A nanobody against the Nostoc protein asl1434

The starting design is a nanobody that rests all three CDR loops on a helical face of its target, the UPF0437 protein asl1434 from Nostoc sp. The structures and effects described here are all predictions, and none has been measured at the bench.

Target sequence: MQVEETSIEEIQTKIKRLNSKAGQMKMDLHDLAEGLPTDYTQLMDVAAATYEIYRQLDELKQELKKLENAK

Starting nanobody: QVQLQESGGGLVQPGGSLRLSCAASGFTLRYANMSWVRQAPGEGREWVSGITFDGGYIDYADSVKGRFTIARDNVKNTLYLLMDSLKSDDTAVYYCAKMATVGPRVSGVEYSSWGQGTQVTVSS

In silico complex, binder last:
Amino acid sequence: MQVEETSIEEIQTKIKRLNSKAGQMKMDLHDLAEGLPTDYTQLMDVAAATYEIYRQLDELKQELKKLENAK
Amino acid sequence: QVQLQESGGGLVQPGGSLRLSCAASGFTLRYANMSWVRQAPGEGREWVSGITFDGGYIDYADSVKGRFTIARDNVKNTLYLLMDSLKSDDTAVYYCAKMATVGPRVSGVEYSSWGQGTQVTVSS
């Protein structure tokens, strides 16, 4: 119980942190798009970084769901 | 246009310390996974350390754990390798490398760009 609750809290903390990073990446994508064609060579890097944050969020949300269902 | 310029290498005695720098241009470190890789005389390239674009994961080769620290300064767009307790086996050319993809791994990946390298020589 204590270990399972700690894991849920750790995952929730990671999700909160990643949501904040995702918000910054959305702003970065918006700013890049507004400035095109300036810095178009950064498109792939910014998109890949944004994708990776959401990939991690999806994994953590699925793990959280598993832990909450096991209660 | 992507350029990586390593510096900070030199001759040092065993037990000494060095800080390597890698100045990046043509891309923003904040969006890239990065590695330090070294090549000792007569050997292949050996991955030393890596860091994800957001700093969320850092790893080291077993041979340098506890002695080396990877860090970066996104304002200066510069990657660092702080090396302590240097041994003769650490003698190598050290390269900064940009990973081709941004994923969860920091080793065993393809690199899209390399620096020219900086020589580190540990000798008494």
């Amino acid at each position: 119980m204590q270990v399972e609750e700690t894991s849920i809290e750790e995952i929730q903390t990671k999700i909160k942190r990643l949501n904040s990073k995702a918000g910054q990446m959305k702003m970065d994508l918006h700013d890049l798009a507004e400035g095109l064609p300036t810095d178009y060579t950064q498109l792939m890097d910014v998109a890949a970084a944004t994708y990776e944050i959401y990939r991690q969020l999806d994994e953590l949300k699925q793990e959280l769901k598993k832990l909450e269902n096991a209660k | 246009q992507v350029q990586l310029q390593e510096s900070g290498g030199g001759l040092v005695q065993p037990g000494g310390s060095l800080r390597l720098s890698c100045a990046a241009s043509g891309f923003t470190l904040r969006y890239a996974n990065m590695s330090w890789v070294r090549q000792a005389p007569g050997e292949g390239r050996e991955w030393v350390s890596g860091i994800t674009f957001d700093g969320g994961y850092i790893d080291y080769a077993d041979s340098v754990k506890g002695r080396f620290t990877i860090a970066r300064d996104n304002v200066k767009n510069t990657l660092y390798l702080l090396m302590d307790s240097l041994k003769s086996d650490d003698t190598a050319v050290y390269y900064c490398a940009k990973m081709a993809t941004v994923g969860p791994r920091v080793s065993g990946v393809e690199y899209s760009s390399w620096g020219q390298g900086t020589q580190v020589t540990v000798s008494s």

Numbering runs sequentially along each chain, without an antibody scheme. In CDR1, Y31 lies against target M25, D28, D45, V46 and A49 and hydrogen-bonds to D28, which also forms a salt bridge with binder R30. In CDR2, F53 covers target A49, E52 and I53, while D54 pairs with target K21. CDR3 supplies K98, which pairs with target D45, and V102, which sits on target A48.

The first trial, P104T/G108S in CDR3, is expected to enhance affinity. The proline only grazes target E52 and R55, whereas the threonine settles against target Q56, and binder V102 picks up contact with E52. Position 108 has no lasting contact either way. The contacts point toward the threonine, but this trial cannot separate the substitutions. Both enter the working design, the best so far and the reference for the next trial.

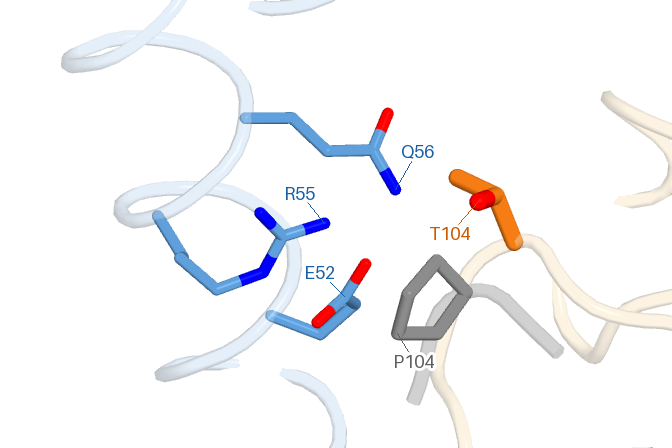
P104T near target E52, R55 and Q56, with the old side chain in gray, the new one in orange and target residues in blue. The close-ups each come from a single predicted structure, whose polar contacts are dashed; the text goes by what most predictions agree on, which may be fewer bonds.

T28K, in CDR1, is favored by the calculation and is carried forward. Threonine and lysine both just brush target Q42, so the contacts do not explain the gain.

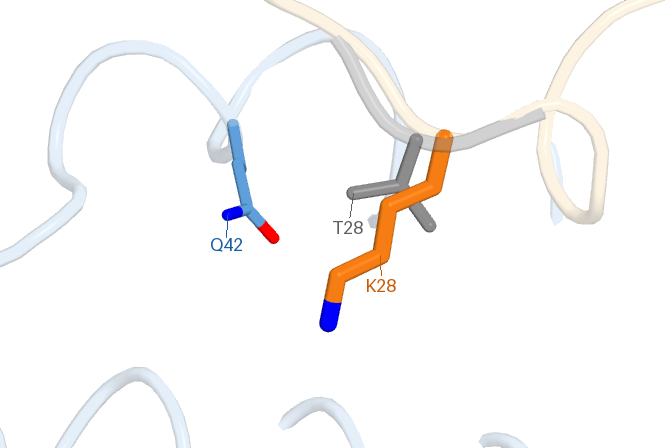
T28K beside target Q42.

Back in CDR3, T104H is expected to reduce affinity. Histidine gives up the packing against target Q56 and, like the original proline, only skims target E52 and R55. The compact, polar threonine seems a better fit beside the glutamine, and it stays.

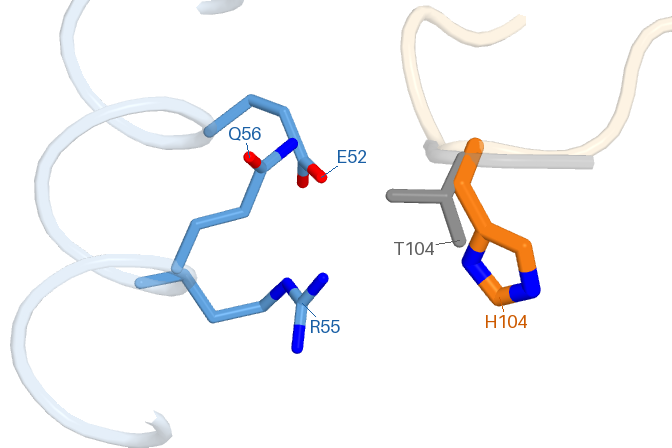
T104H with target E52, R55 and Q56.

V102K, in the same loop, is disfavored and dropped. Lysine still lies on target A48, and the backbone of binder G103 even gains a hydrogen bond to target E52. The contacts show no obvious loss, though a short hydrophobic side chain may suit an alanine surface better than a long, charged one.

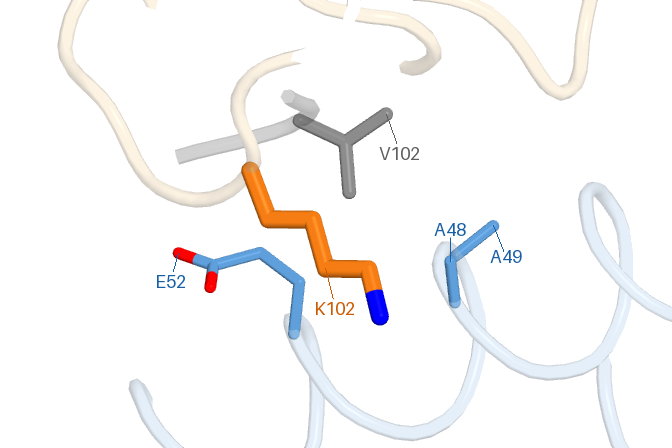
V102K with target A48, A49 and E52.

The CDR2 pair F53W/Y57S is expected to reduce affinity sharply. In the working design, F53 lies across target A49, E52 and I53, and Y57 lightly touches target Q56. The variant cannot be placed reliably on the target. The larger indole may not fit, or the tyrosine may matter more than its contact suggests. Neither substitution is kept.

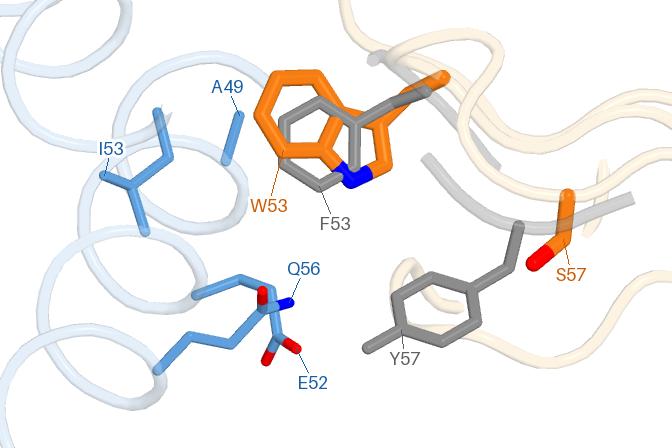
F53W/Y57S with target A49, E52, I53 and Q56.

K98H, in CDR3, is strongly disfavored, and lysine remains. Its salt bridge to target D45 gives way to a complex too uncertain to interpret. Histidine is shorter and mostly uncharged at neutral pH, so it is probably a poor replacement next to this aspartate.

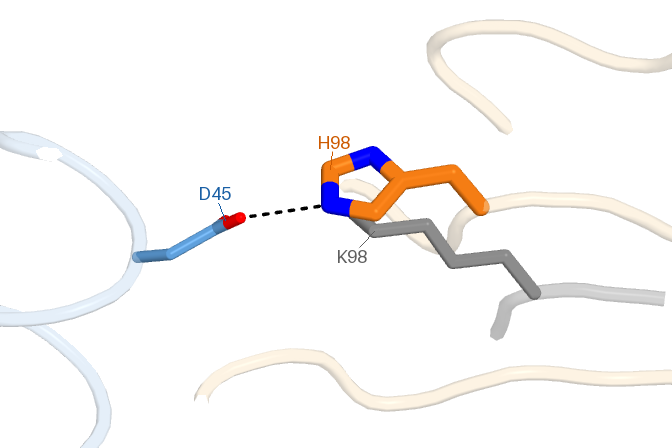
K98H beside target D45.

With D54Y, in CDR2, predicted affinity falls steeply. The aspartate both lies against target K21 and pairs with its charge, while the tyrosine variant has no dependable binding geometry. Lost charge, added bulk or both could be responsible. The working design keeps D54.

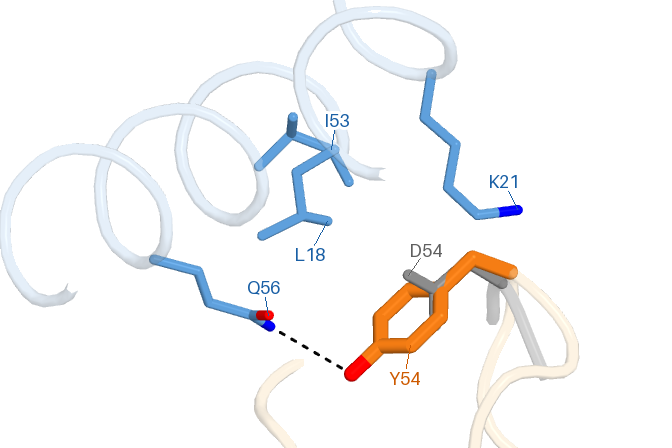
D54Y among target L18, K21, I53 and Q56.

Nearby, G56D is expected to enhance affinity and joins the working design. Glycine makes no stable contact, whereas aspartate forms salt bridges with target R17 and K21. Another carboxylate is a natural match for this basic patch, although replacing a flexible glycine might also help by steadying CDR2.

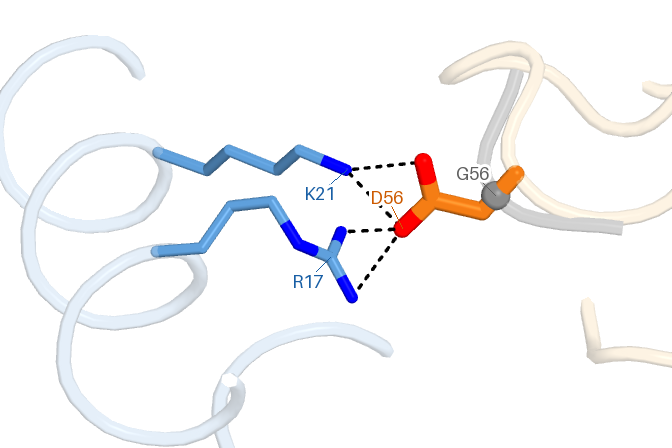
G56D with target R17 and K21.

F27R, in CDR1, leaves predicted affinity about where it is. Phenylalanine hardly reaches target D45, but arginine lies against it, forms a salt bridge and hydrogen-bonds to the backbone of target T41. The backbone of binder K28 also gains a hydrogen bond to target Q42. Meanwhile binder K98 loses its own bridge to D45, so the aspartate may simply be changing partners. F27 is retained.

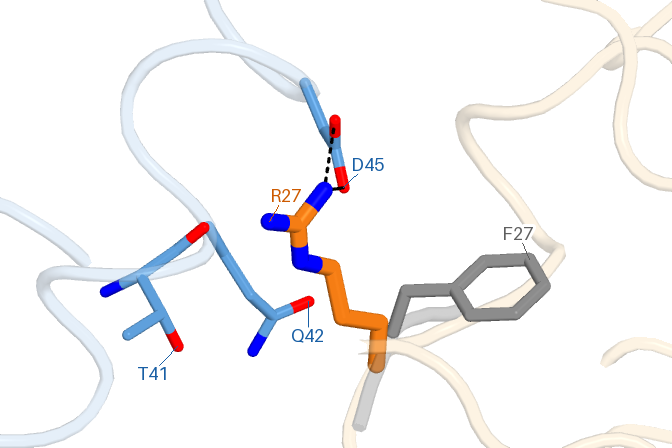
F27R with target T41, Q42 and D45.

The calculation strongly disfavors F53Y/D56K, in CDR2, and the pair is discarded. No trustworthy arrangement emerges to compare with the phenylalanine's packing and the aspartate's salt bridges. A hydroxyl may be unwelcome near target A49 and I53, and lysine may be repelled by target R17 and K21, but the loss cannot be assigned to either substitution.

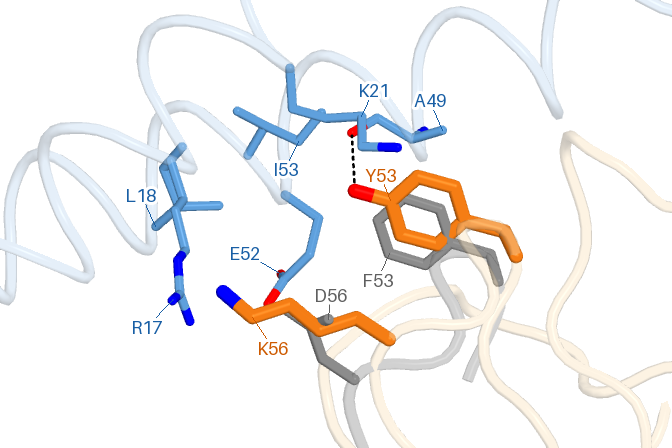
F53Y/D56K with target R17, L18, K21, A49, E52 and I53.

K28H, in CDR1, is essentially neutral in the calculation. Histidine rests against target Q42 and hydrogen-bonds to it, where lysine makes only a glancing contact. The closer engagement brings no evident benefit, and the working design keeps lysine.

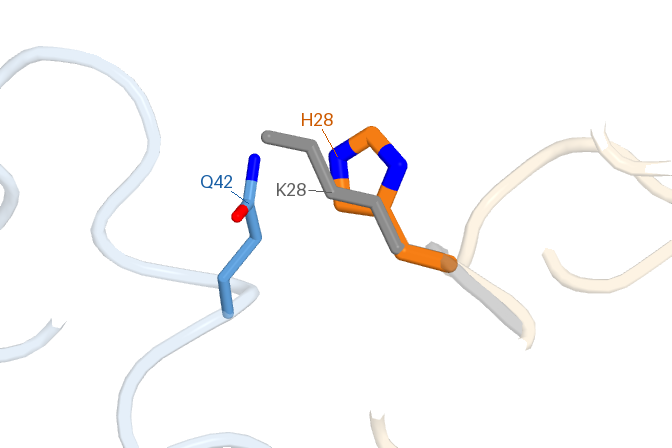
K28H beside target Q42.

D56G/S108G restores the starting glycines in CDR2 and CDR3, with little change in expected affinity. Position 56 loses its bridges to target R17 and K21, merely brushing the latter, and binder K98 loses its bridge to target D45. Position 108 remains without a steady partner. The contacts do not show why these losses are tolerated, though the substitutions could offset each other. The pair is not adopted.

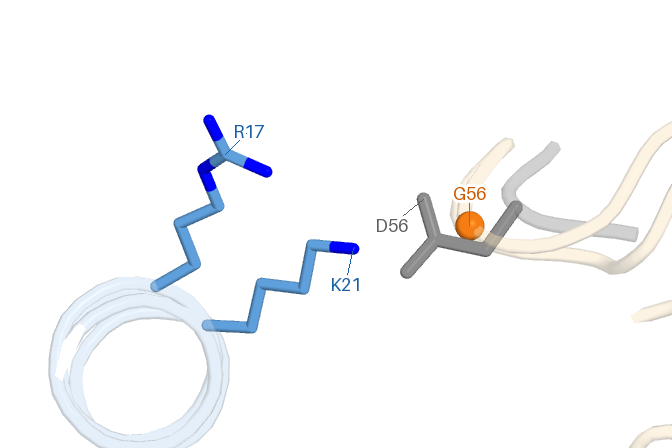
D56G with target R17 and K21.

S108G alone is slightly favored and is carried forward. Neither residue holds a contact with the target, so any effect is presumably indirect, perhaps through the backbone freedom glycine gives CDR3. This also suggests that P104T supplies the gain in the first trial, although the surrounding sequence now differs.

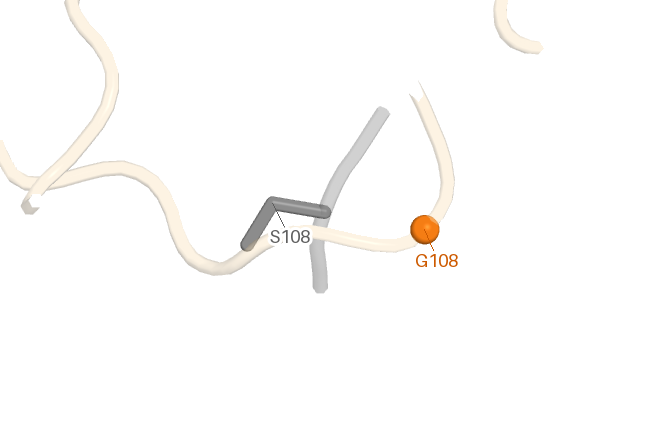
S108G, with no target residue near enough to be drawn.

D56A makes no appreciable difference to predicted affinity, and aspartate stays. Alanine only grazes target R17 and K21, so those salt bridges disappear, as do binder Y31's packing on target D28 and binder K98's bridge to target D45. The contacts would suggest a loss. Its absence hints that the earlier benefit of G56D owes something to replacing glycine, and that the charge is dispensable.

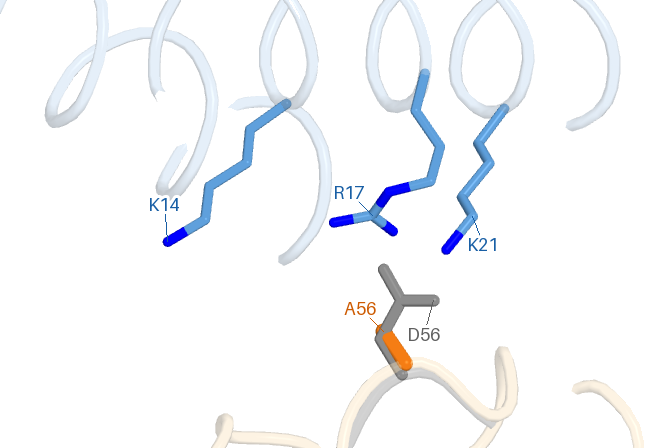
D56A with target K14, R17 and K21.

D56S/G108V is expected to reduce affinity greatly and is set aside. Serine trades the aspartate's salt bridges for a faint contact with target K21, and valine, like glycine, finds no steady partner. Elsewhere, binder Y31 loses its packing on target A49, and binder T104 leaves target Q56. Since alanine is tolerated at 56, the branched valine may be distorting CDR3, but serine has not been tested alone.

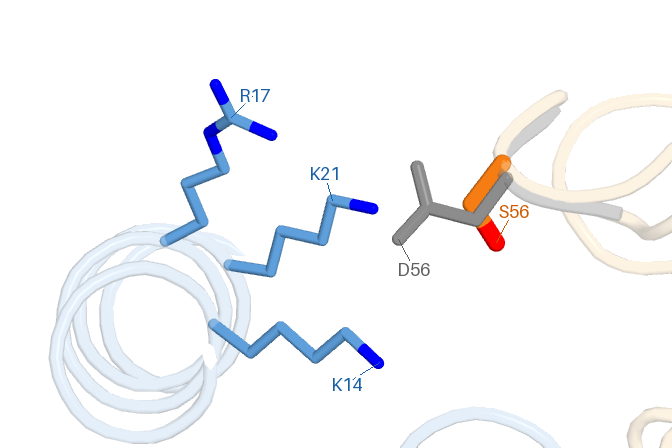
D56S, from the D56S/G108V trial, with target K14, R17 and K21.

D56S/T104P is heavily disfavored by the calculation, and the working design stands. Serine again only skims target K21. Proline exchanges the packing on target Q56 for marginal contact with E52 and R55, and binder Y31 again comes away from target A49. This fits a preference for threonine at 104, yet serine is common to this pair and the previous one and could contribute to both losses.

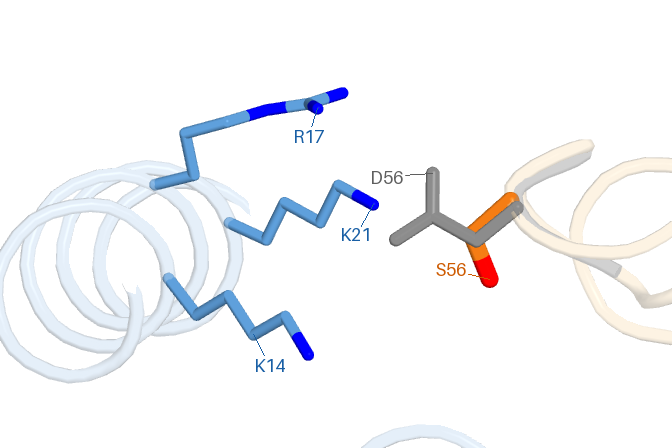
D56S, from the D56S/T104P trial, with target K14, R17 and K21.

The best design overall is the starting nanobody with T28K/G56D/P104T. The calculation favors it by a wide margin over the start, and its interface is predicted with moderate confidence. The starting contacts are joined by those of D56 and T104, while binder K28 rests on target Q42 and binder Y57 hydrogen-bonds to target K14.

Final nanobody: QVQLQESGGGLVQPGGSLRLSCAASGFKLRYANMSWVRQAPGEGREWVSGITFDGDYIDYADSVKGRFTIARDNVKNTLYLLMDSLKSDDTAVYYCAKMATVGTRVSGVEYSSWGQGTQVTVSS

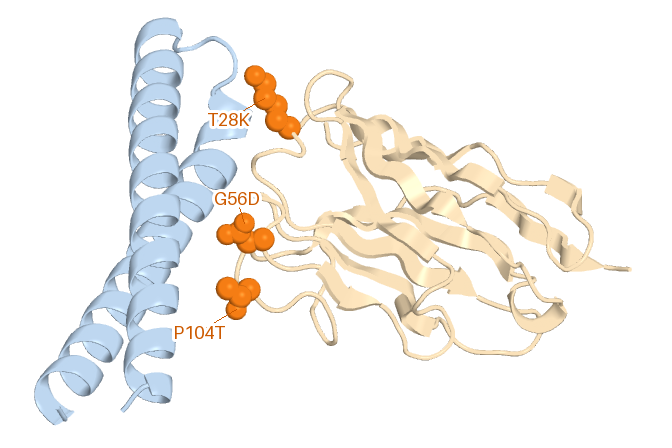
The final complex, with the target in pale blue, the nanobody in pale orange and side chains that differ from the start as orange spheres.

For this target, the predictions favor an aromatic center flanked by complementary charges. Binder Y31 and F53 cover the surface around target A49, with the small hydrophobic V102 on target A48. Basic R30 and K98 face target D28 and D45, and acidic D54 faces target K21, though the case for R30 and Y31 rests on contacts alone. At the binder's edges, the predictions prefer threonine at 104, lysine or histidine at 28, aspartate or alanine at 56 and, slightly, glycine at 108. They argue against histidine at 98 or 104, lysine at 102 and tyrosine at 54. From paired substitutions only, they also urge caution over larger aromatics at 53, serine at 57, lysine or serine at 56, proline at 104 and valine at 108. Extra polar contacts do not by themselves raise predicted affinity, especially when they take a target residue from an existing partner.